The target was a LuxR-type helix-turn-helix domain protein from Bacillales, a member of a family known for binding DNA.

Target sequence: MPFLYKLTELGNITFDQLPSRILTRREWEVLQLLADGHNNKSISVRLFVSESTVKNHLSSIMRKLKVNDRTAAVIKALRNNWVS

The binder was a 116-residue nanobody (VHH), numbered here sequentially along its chain rather than by an antibody scheme.

Starting sequence: QVQLVESGGGLVRTGGSLRLSCAASGSLASILRAKWYRQAPGLQREWIATINLLGRVTYASSVEGRFTGSRENEETVYLYLNNLEPEDTAVYYCEVLSRETLETYWGQGTQVTVSS

The predicted pose of the binder on its target:
């Protein structure tokens, strides 16, 4: 813990932000399907989950990527070449 | 640390087939996207295929219909080379985008040699 505190102060990276900002595999799958143009219902069918679960993933993605809506999340992912 | 290993190359006759694999290892090994490239001696590196997280594959026109990409799991992708011709002789490389680092990494390549 102490050495991580020094690293975060010097490198502009905190260990709290890195773990919480890494999208899970499921969140990346949702983001890729969003980029393919699928709506929440289509995503829920393709991933075998409820639409409510998709909405929860979207909220988490938006929080982790620091964007305000799903369109911004997709644009950020495409511009950074994270999805194709 | 992430290591990328391409394998499956070798010497094969015209009309033959090979399966190339690209395996990521280490704590940063989850593949968001993989790309296959090849480079023949004296030529520029040529993009061949892209495999996304969901396993969807896009191909260069030069190999479409003969080569098939696939994703085995989070850490490994394949490229099936069918109906090989001498012009397919090259070193084949994979480039992967790591989920953990959001950086791209290259393997050292695997040689494919197609004899007439």

The site centred on a target helix carrying Arg25, Trp28, Glu29, Gln32, Leu33 and Asp36, together with the C-terminal loop from Asn81 to Ser84. All structures and binding changes described here were computed, and none was measured in the lab. Each design was made from, and compared with, the best one so far, called the reference.

## Design 1: Asn52Ala and Leu53Arg

In the binder's CDR2, Asn52 only grazed target Gln32 and Ser84, while Leu53 packed against target Trp28 and Glu29. The two mutations were predicted to leave a far poorer binder. No reliable pose emerged. Putting a charge where leucine had covered an aromatic ring may have been costly, but the two effects could not be separated.

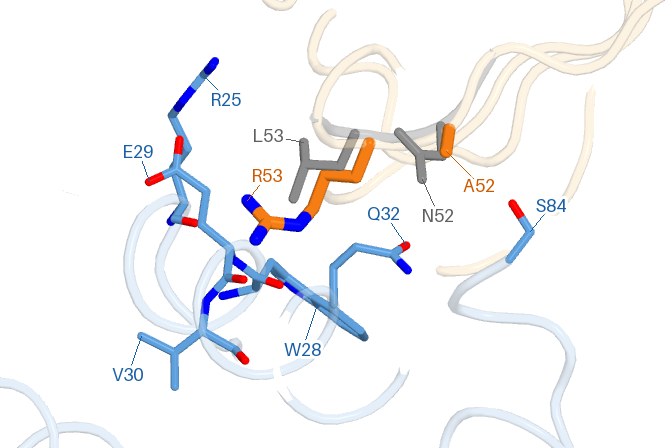
Asn52Ala and Leu53Arg laid onto the earlier pose near target Trp28, Glu29 and Gln32, with old side chains gray, new ones orange and target residues blue. These views use one predicted model apiece and draw its polar contacts as dashes; some don't hold up in repeat predictions, and the text doesn't count them.

## Design 2: Arg99Tyr

Arg99 in CDR3 hydrogen-bonded to the backbone of target Leu23 and lay against target Trp28. The model indicated improved binding, and this became the reference. Tyr99 gave up the hydrogen bond but packed on both Arg25 and Trp28 of the target, probably a better use of that surface for a flat, uncharged ring. Binder Leu32 also gained contact with target Trp82, and binder Asn52 with target Gln32.

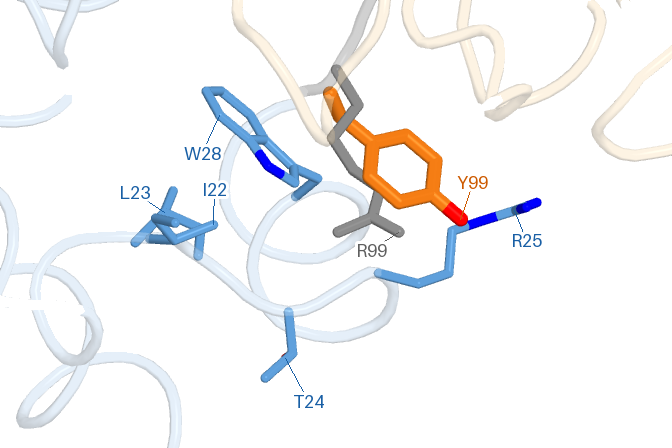
Arg99Tyr beside target Leu23, Arg25 and Trp28.

## Design 3: Leu32Ile and Asn52Tyr

Leu32 in CDR1 now touched both target Trp28 and Trp82, and Asn52 rested on target Gln32. The variant lost much of its predicted affinity. There was no trustworthy pose to inspect, though either isoleucine's branching near the backbone or tyrosine's bulk could have spoiled a close fit.

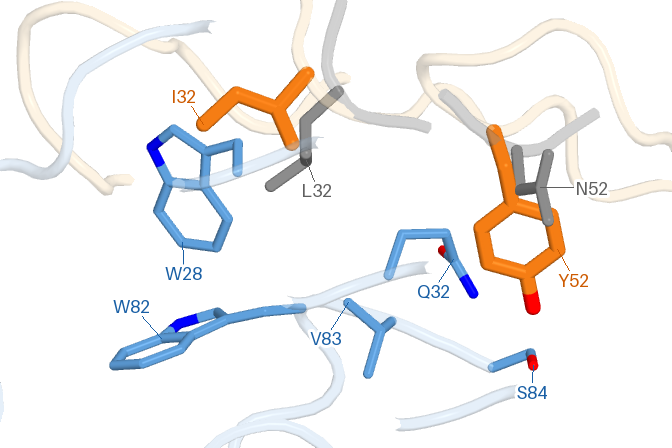
Leu32Ile and Asn52Tyr near target Trp28, Gln32 and Trp82.

## Design 4: Arg56Lys

Arg56 in CDR2 formed a salt bridge with target Asp36 and a hydrogen bond to the backbone of target Ser84. The computed outcome was about a wash, so the reference stayed. The pose shifted and Lys56 held no steady contact, suggesting that the arginine's interactions contributed little overall.

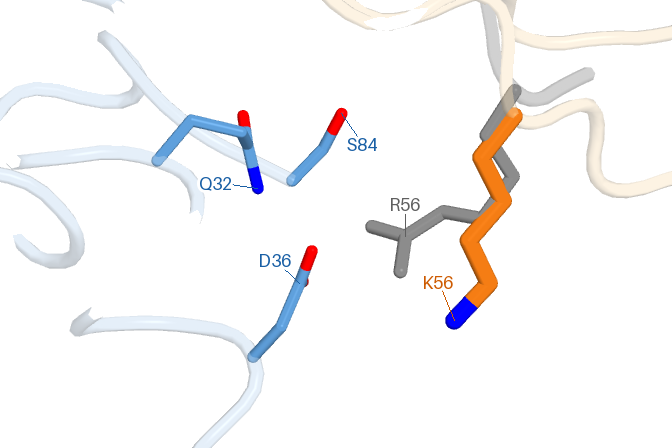
Arg56Lys near target Gln32, Asp36 and Ser84.

## Design 5: Leu28Asp and Glu100Leu

Neither Leu28 in CDR1 nor Glu100 in CDR3 had a stable contact with the target. Predicted affinity went up, and both mutations were carried forward. In an adjusted pose, binder Asp28 formed a salt bridge with target Arg21, while Leu100 packed on that arginine and made a backbone-to-backbone hydrogen bond with it. Arginine offers both a charged tip and a greasy stem, so the pair plausibly complemented it, although neither could be credited alone.

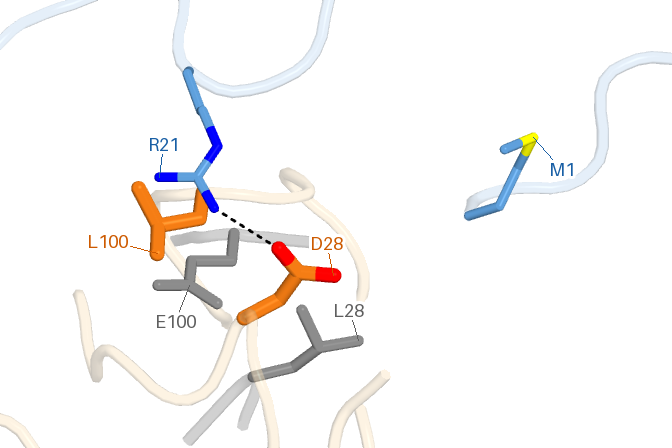
Leu28Asp and Glu100Leu with target Met1 and Arg21.

## Design 6: Asp28Ser and Tyr99Arg

These mutations replaced the binder's salt bridge partner for target Arg21 and its ring on target Arg25 and Trp28. Against the reference, they were predicted to give a poorer binder. Ser28 made no lasting contact, while Arg99 bonded to the target's Leu23 backbone and packed on Thr24, Arg25 and Trp28. As the pose moved, binder Leu53 lost target Arg25 and Leu100 stopped packing on target Arg21. A weaker hold on Arg21 was one possible cause.

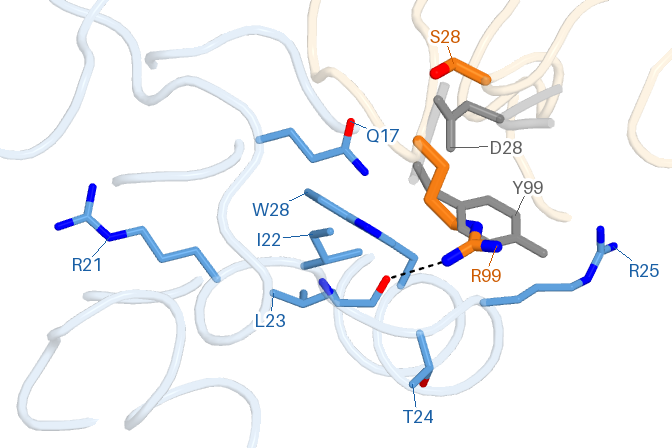
Asp28Ser and Tyr99Arg near target Arg21, Leu23, Arg25 and Trp28.

## Design 7: Tyr99Phe

This removed only the hydroxyl from the CDR3 ring lying on target Arg25 and Trp28. The model reported impaired binding. Phe99 kept both contacts, but the pose shifted and binder Leu100 no longer packed on target Arg21. The hydroxyl had no identified partner, so the contacts did not explain why it mattered.

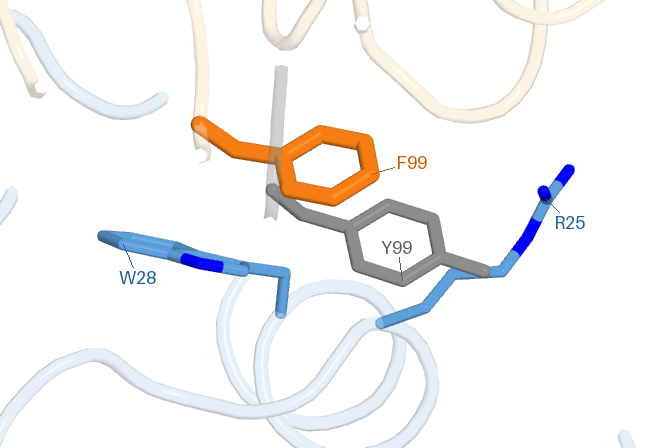
Tyr99Phe against target Arg25 and Trp28.

## Design 8: Leu97Ala and Tyr99Asn

In CDR3, Leu97 packed on target Trp82 and Tyr99 on target Arg25 and Trp28. The variant suffered a large loss of predicted affinity. In the altered pose, Ala97 had no steady partner and Asn99 made only a backbone hydrogen bond with target Ile22. Shrinking both side chains probably removed too much packing from the two tryptophans.

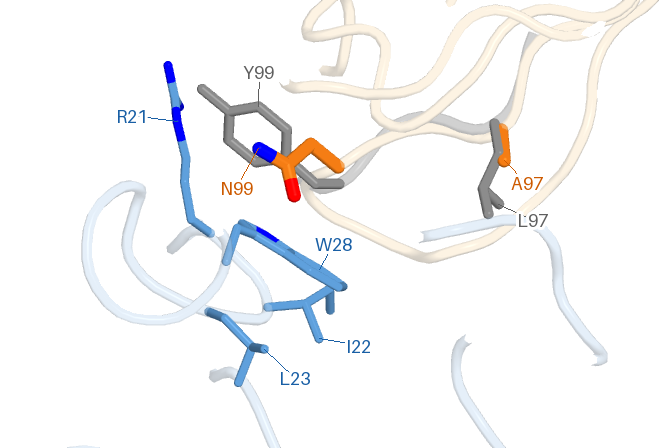
Leu97Ala and Tyr99Asn near target Ile22 and Trp28, with the old binder laid onto the new pose.

## Design 9: Leu100Tyr

Binder Leu100 held target Arg21 through packing and a backbone hydrogen bond. The computed result was a loss relative to the reference. The binder shifted, and Tyr100 kept neither interaction. The larger, stiffer ring apparently could not sit where leucine had.

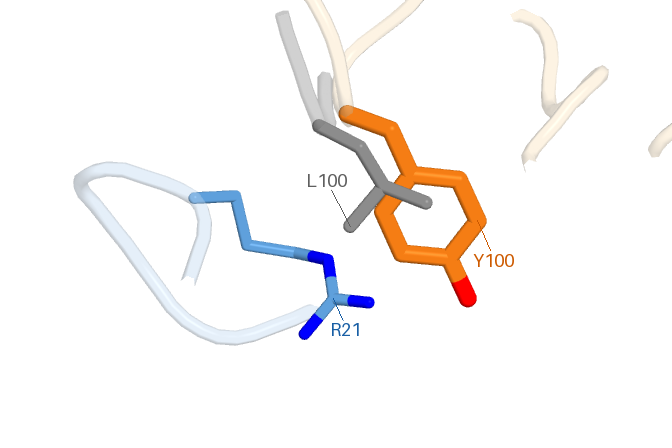
Leu100Tyr near target Arg21.

## Design 10: Leu53Val and Leu97Ala

Binder Leu53 spanned target Arg25, Trp28 and Glu29, and Leu97 touched target Trp82. Predicted affinity went down. In a shifted pose, Val53 packed on target Trp28 and Trp82 and bonded to the latter's backbone, while Ala97 lost contact and binder Leu54 came off target Leu33. The shorter side chains seemed unable to preserve the original fit along the helix.

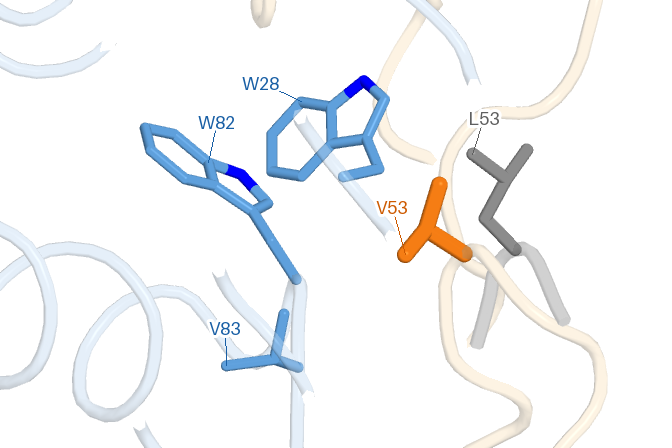
Leu53Val near target Trp28, Trp82 and Val83, with the old binder laid onto the new pose.

## Design 11: Arg56Gln

In the current reference, binder Arg56 was salt-bridged to target Asp36. Glutamine here was predicted to make a poorer binder. Gln56 still hydrogen-bonded to Asp36, but the pose moved and binder Leu100 lost its packing on target Arg21. Since lysine had been tolerated without any salt bridge, that wider movement seemed a likelier cause than the missing ion pair.

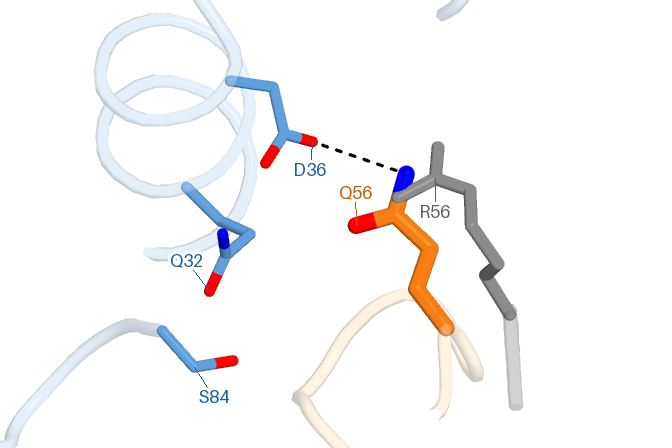
Arg56Gln near target Gln32, Asp36 and Ser84.

## Design 12: Leu32Phe and Leu102Lys

Leu32 in CDR1 and Leu102 in CDR3 each packed on both target Trp28 and Trp82. Modelled binding was severely impaired. The binder repositioned, with Phe32 keeping both tryptophans and adding target Leu18, while Lys102 touched only Leu18. Binder Arg33 found a salt bridge to target Asp16, but this did not compensate. Extra bulk, a new charge or both likely disrupted the hydrophobic centre.

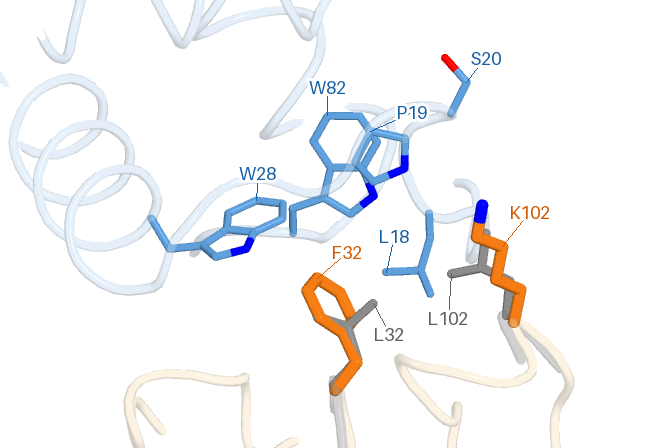
Leu32Phe and Leu102Lys near target Leu18, Trp28 and Trp82, with the old binder laid onto the new pose.

## Design 13: Tyr99Pro

Binder Tyr99 covered target Arg25 and Trp28. The proline variant lost affinity in the prediction. Pro99 reached only Trp28, and the shifted pose cost binder Leu100 its packing on target Arg21. Proline's short ring and constrained backbone probably suited this loop less well.

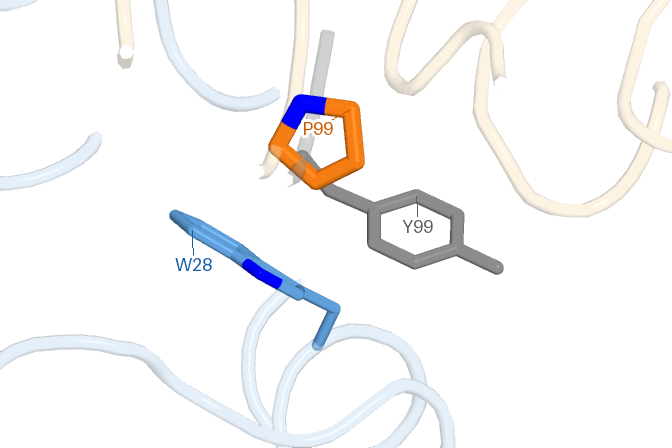
Tyr99Pro beside target Trp28, with the old binder laid onto the new pose.

## Design 14: Leu53Gln

Binder Leu53 lay across target Arg25, Trp28 and Glu29. The predicted outcome was a large loss. Gln53 instead touched target Gln32 and hydrogen-bonded to the target's Trp82 backbone. With that move, binder Leu32 lost Trp82 and Leu100 lost its packing on target Arg21. This single mutation suggested that position 53 needed a hydrophobic side chain to seat the binder on the helix.

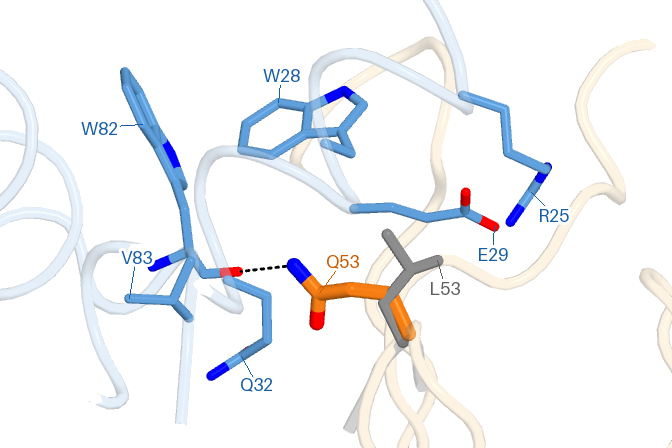
Leu53Gln among target Arg25, Trp28, Glu29, Gln32 and Trp82.

## Design 15: Arg56Trp

This put a large aromatic in place of the binder arginine paired with target Asp36. Predicted affinity fell. The pose changed and Trp56 found no steady contact, perhaps because this polar spot offered little for a bulky ring to pack against.

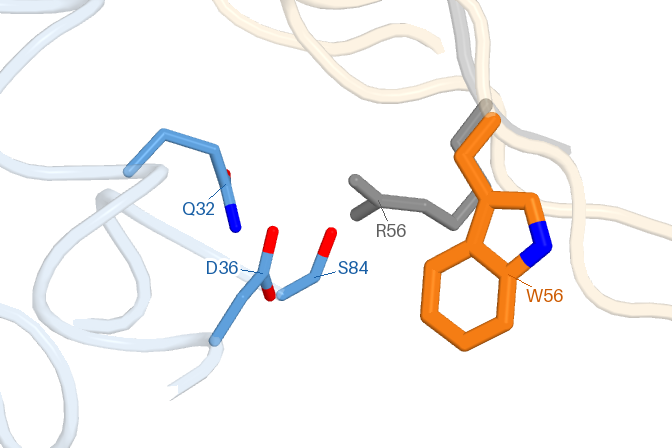
Arg56Trp near target Gln32, Asp36 and Ser84.

## Design 16: Arg56Thr

Here the same partner of target Asp36 became a small polar residue. The binder was predicted to be essentially unchanged, and Arg56 was retained. Like lysine, Thr56 made no stable contact in a shifted pose. The salt bridge therefore looked dispensable, though the contacts did not fully explain why threonine fared better than glutamine.

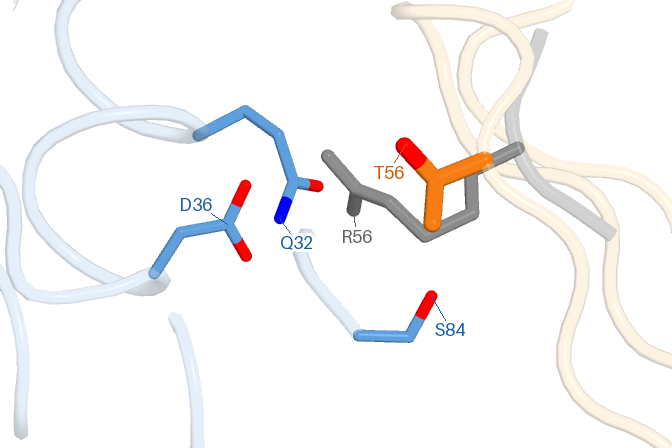
Arg56Thr near target Gln32, Asp36 and Ser84.

## Design 17: Arg33Leu

Arg33 in the binder's CDR1 hydrogen-bonded to the backbone of target Asn81. The model gave improved binding, making this the new reference. After a shift in pose, binder Leu33 packed on target Trp82, Val83 and Ser84, and binder Asn52 gained a hydrogen bond to target Gln32. Covering the partly hydrophobic C-terminus was probably worth more than one hydrogen bond from a flexible, charged side chain.

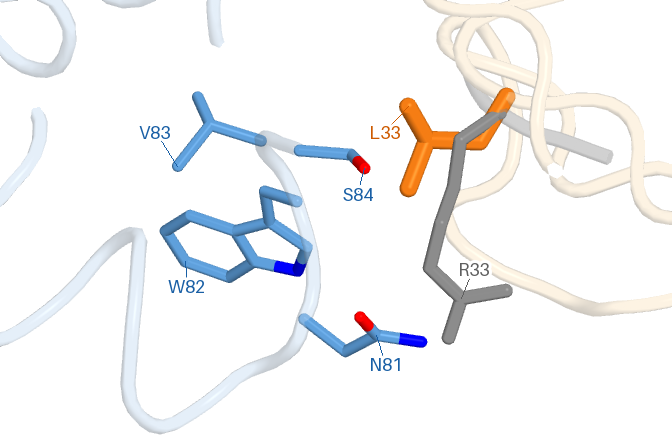
Arg33Leu beside target Asn81, Trp82, Val83 and Ser84.

## Design 18: Tyr99Arg

The starting arginine returned, this time on its own, in place of the binder tyrosine on target Arg25 and Trp28. The variant lost predicted affinity. Arg99 touched the same two residues, but binder Asn52 lost its hydrogen bond to target Gln32 and Leu53 lost target Arg25. Tyrosine seemed to support those other contacts better, and it avoided placing a positive charge beside Arg25.

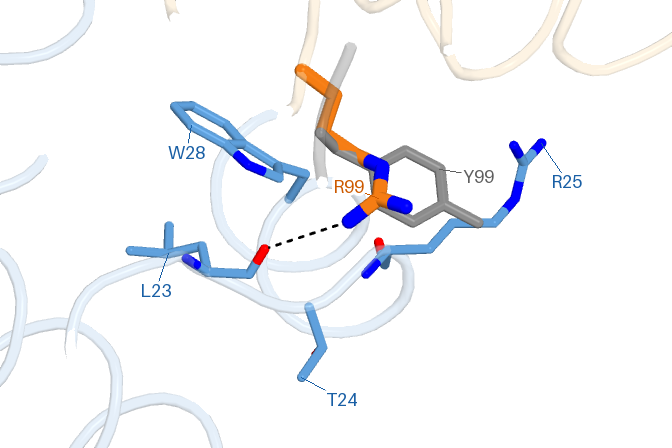
Tyr99Arg near target Leu23, Arg25 and Trp28.

## The final design and what the target wanted

The best overall was design 17, carrying Leu28Asp, Arg33Leu, Arg99Tyr and Glu100Leu. It had a confidently modelled interface and was predicted to bind far better than the starting nanobody.

Final sequence: QVQLVESGGGLVRTGGSLRLSCAASGSDASILLAKWYRQAPGLQREWIATINLLGRVTYASSVEGRFTGSRENEETVYLYLNNLEPEDTAVYYCEVLSYLTLETYWGQGTQVTVSS

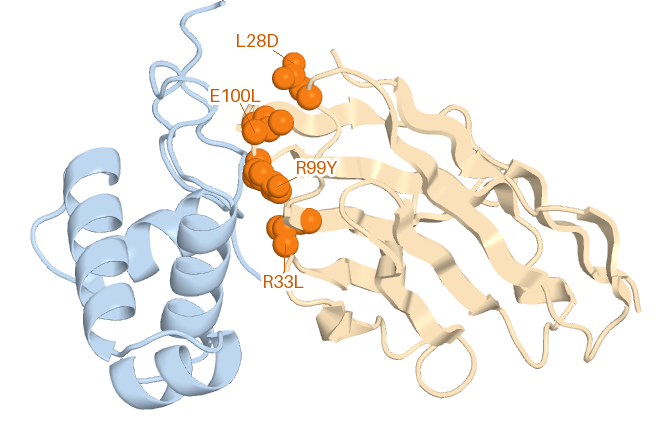
The final complex, with the target pale blue, the binder pale orange and the side chains that differ from the start shown as orange spheres.

The predictions favored a hydrophobic centre on target Trp28 and Trp82, supplied by binder leucines 32, 53, 97 and 102, with Leu33 extending it over the target's C-terminus. The evidence was clearest for positions 33 and 53, since the others were changed only in pairs. At binder position 99, tyrosine on target Arg25 and Trp28 outperformed arginine, proline and even phenylalanine.

Around that centre, the models favored binder Asp28 and Leu100 together on target Arg21. Binder Asn52 met target Gln32 but was never tested alone, and neither Leu54 on the target helix nor framework Glu74, salt-bridged to target Arg25, was varied. Position 56 accepted arginine, lysine or threonine, but did worse with glutamine or tryptophan.

The changes to avoid, according to these predictions, were shortening the central leucines or making them polar, and putting bulky rings at binder positions 56 or 100. New hydrogen bonds or salt bridges did not make up for disturbed packing on the two tryptophans.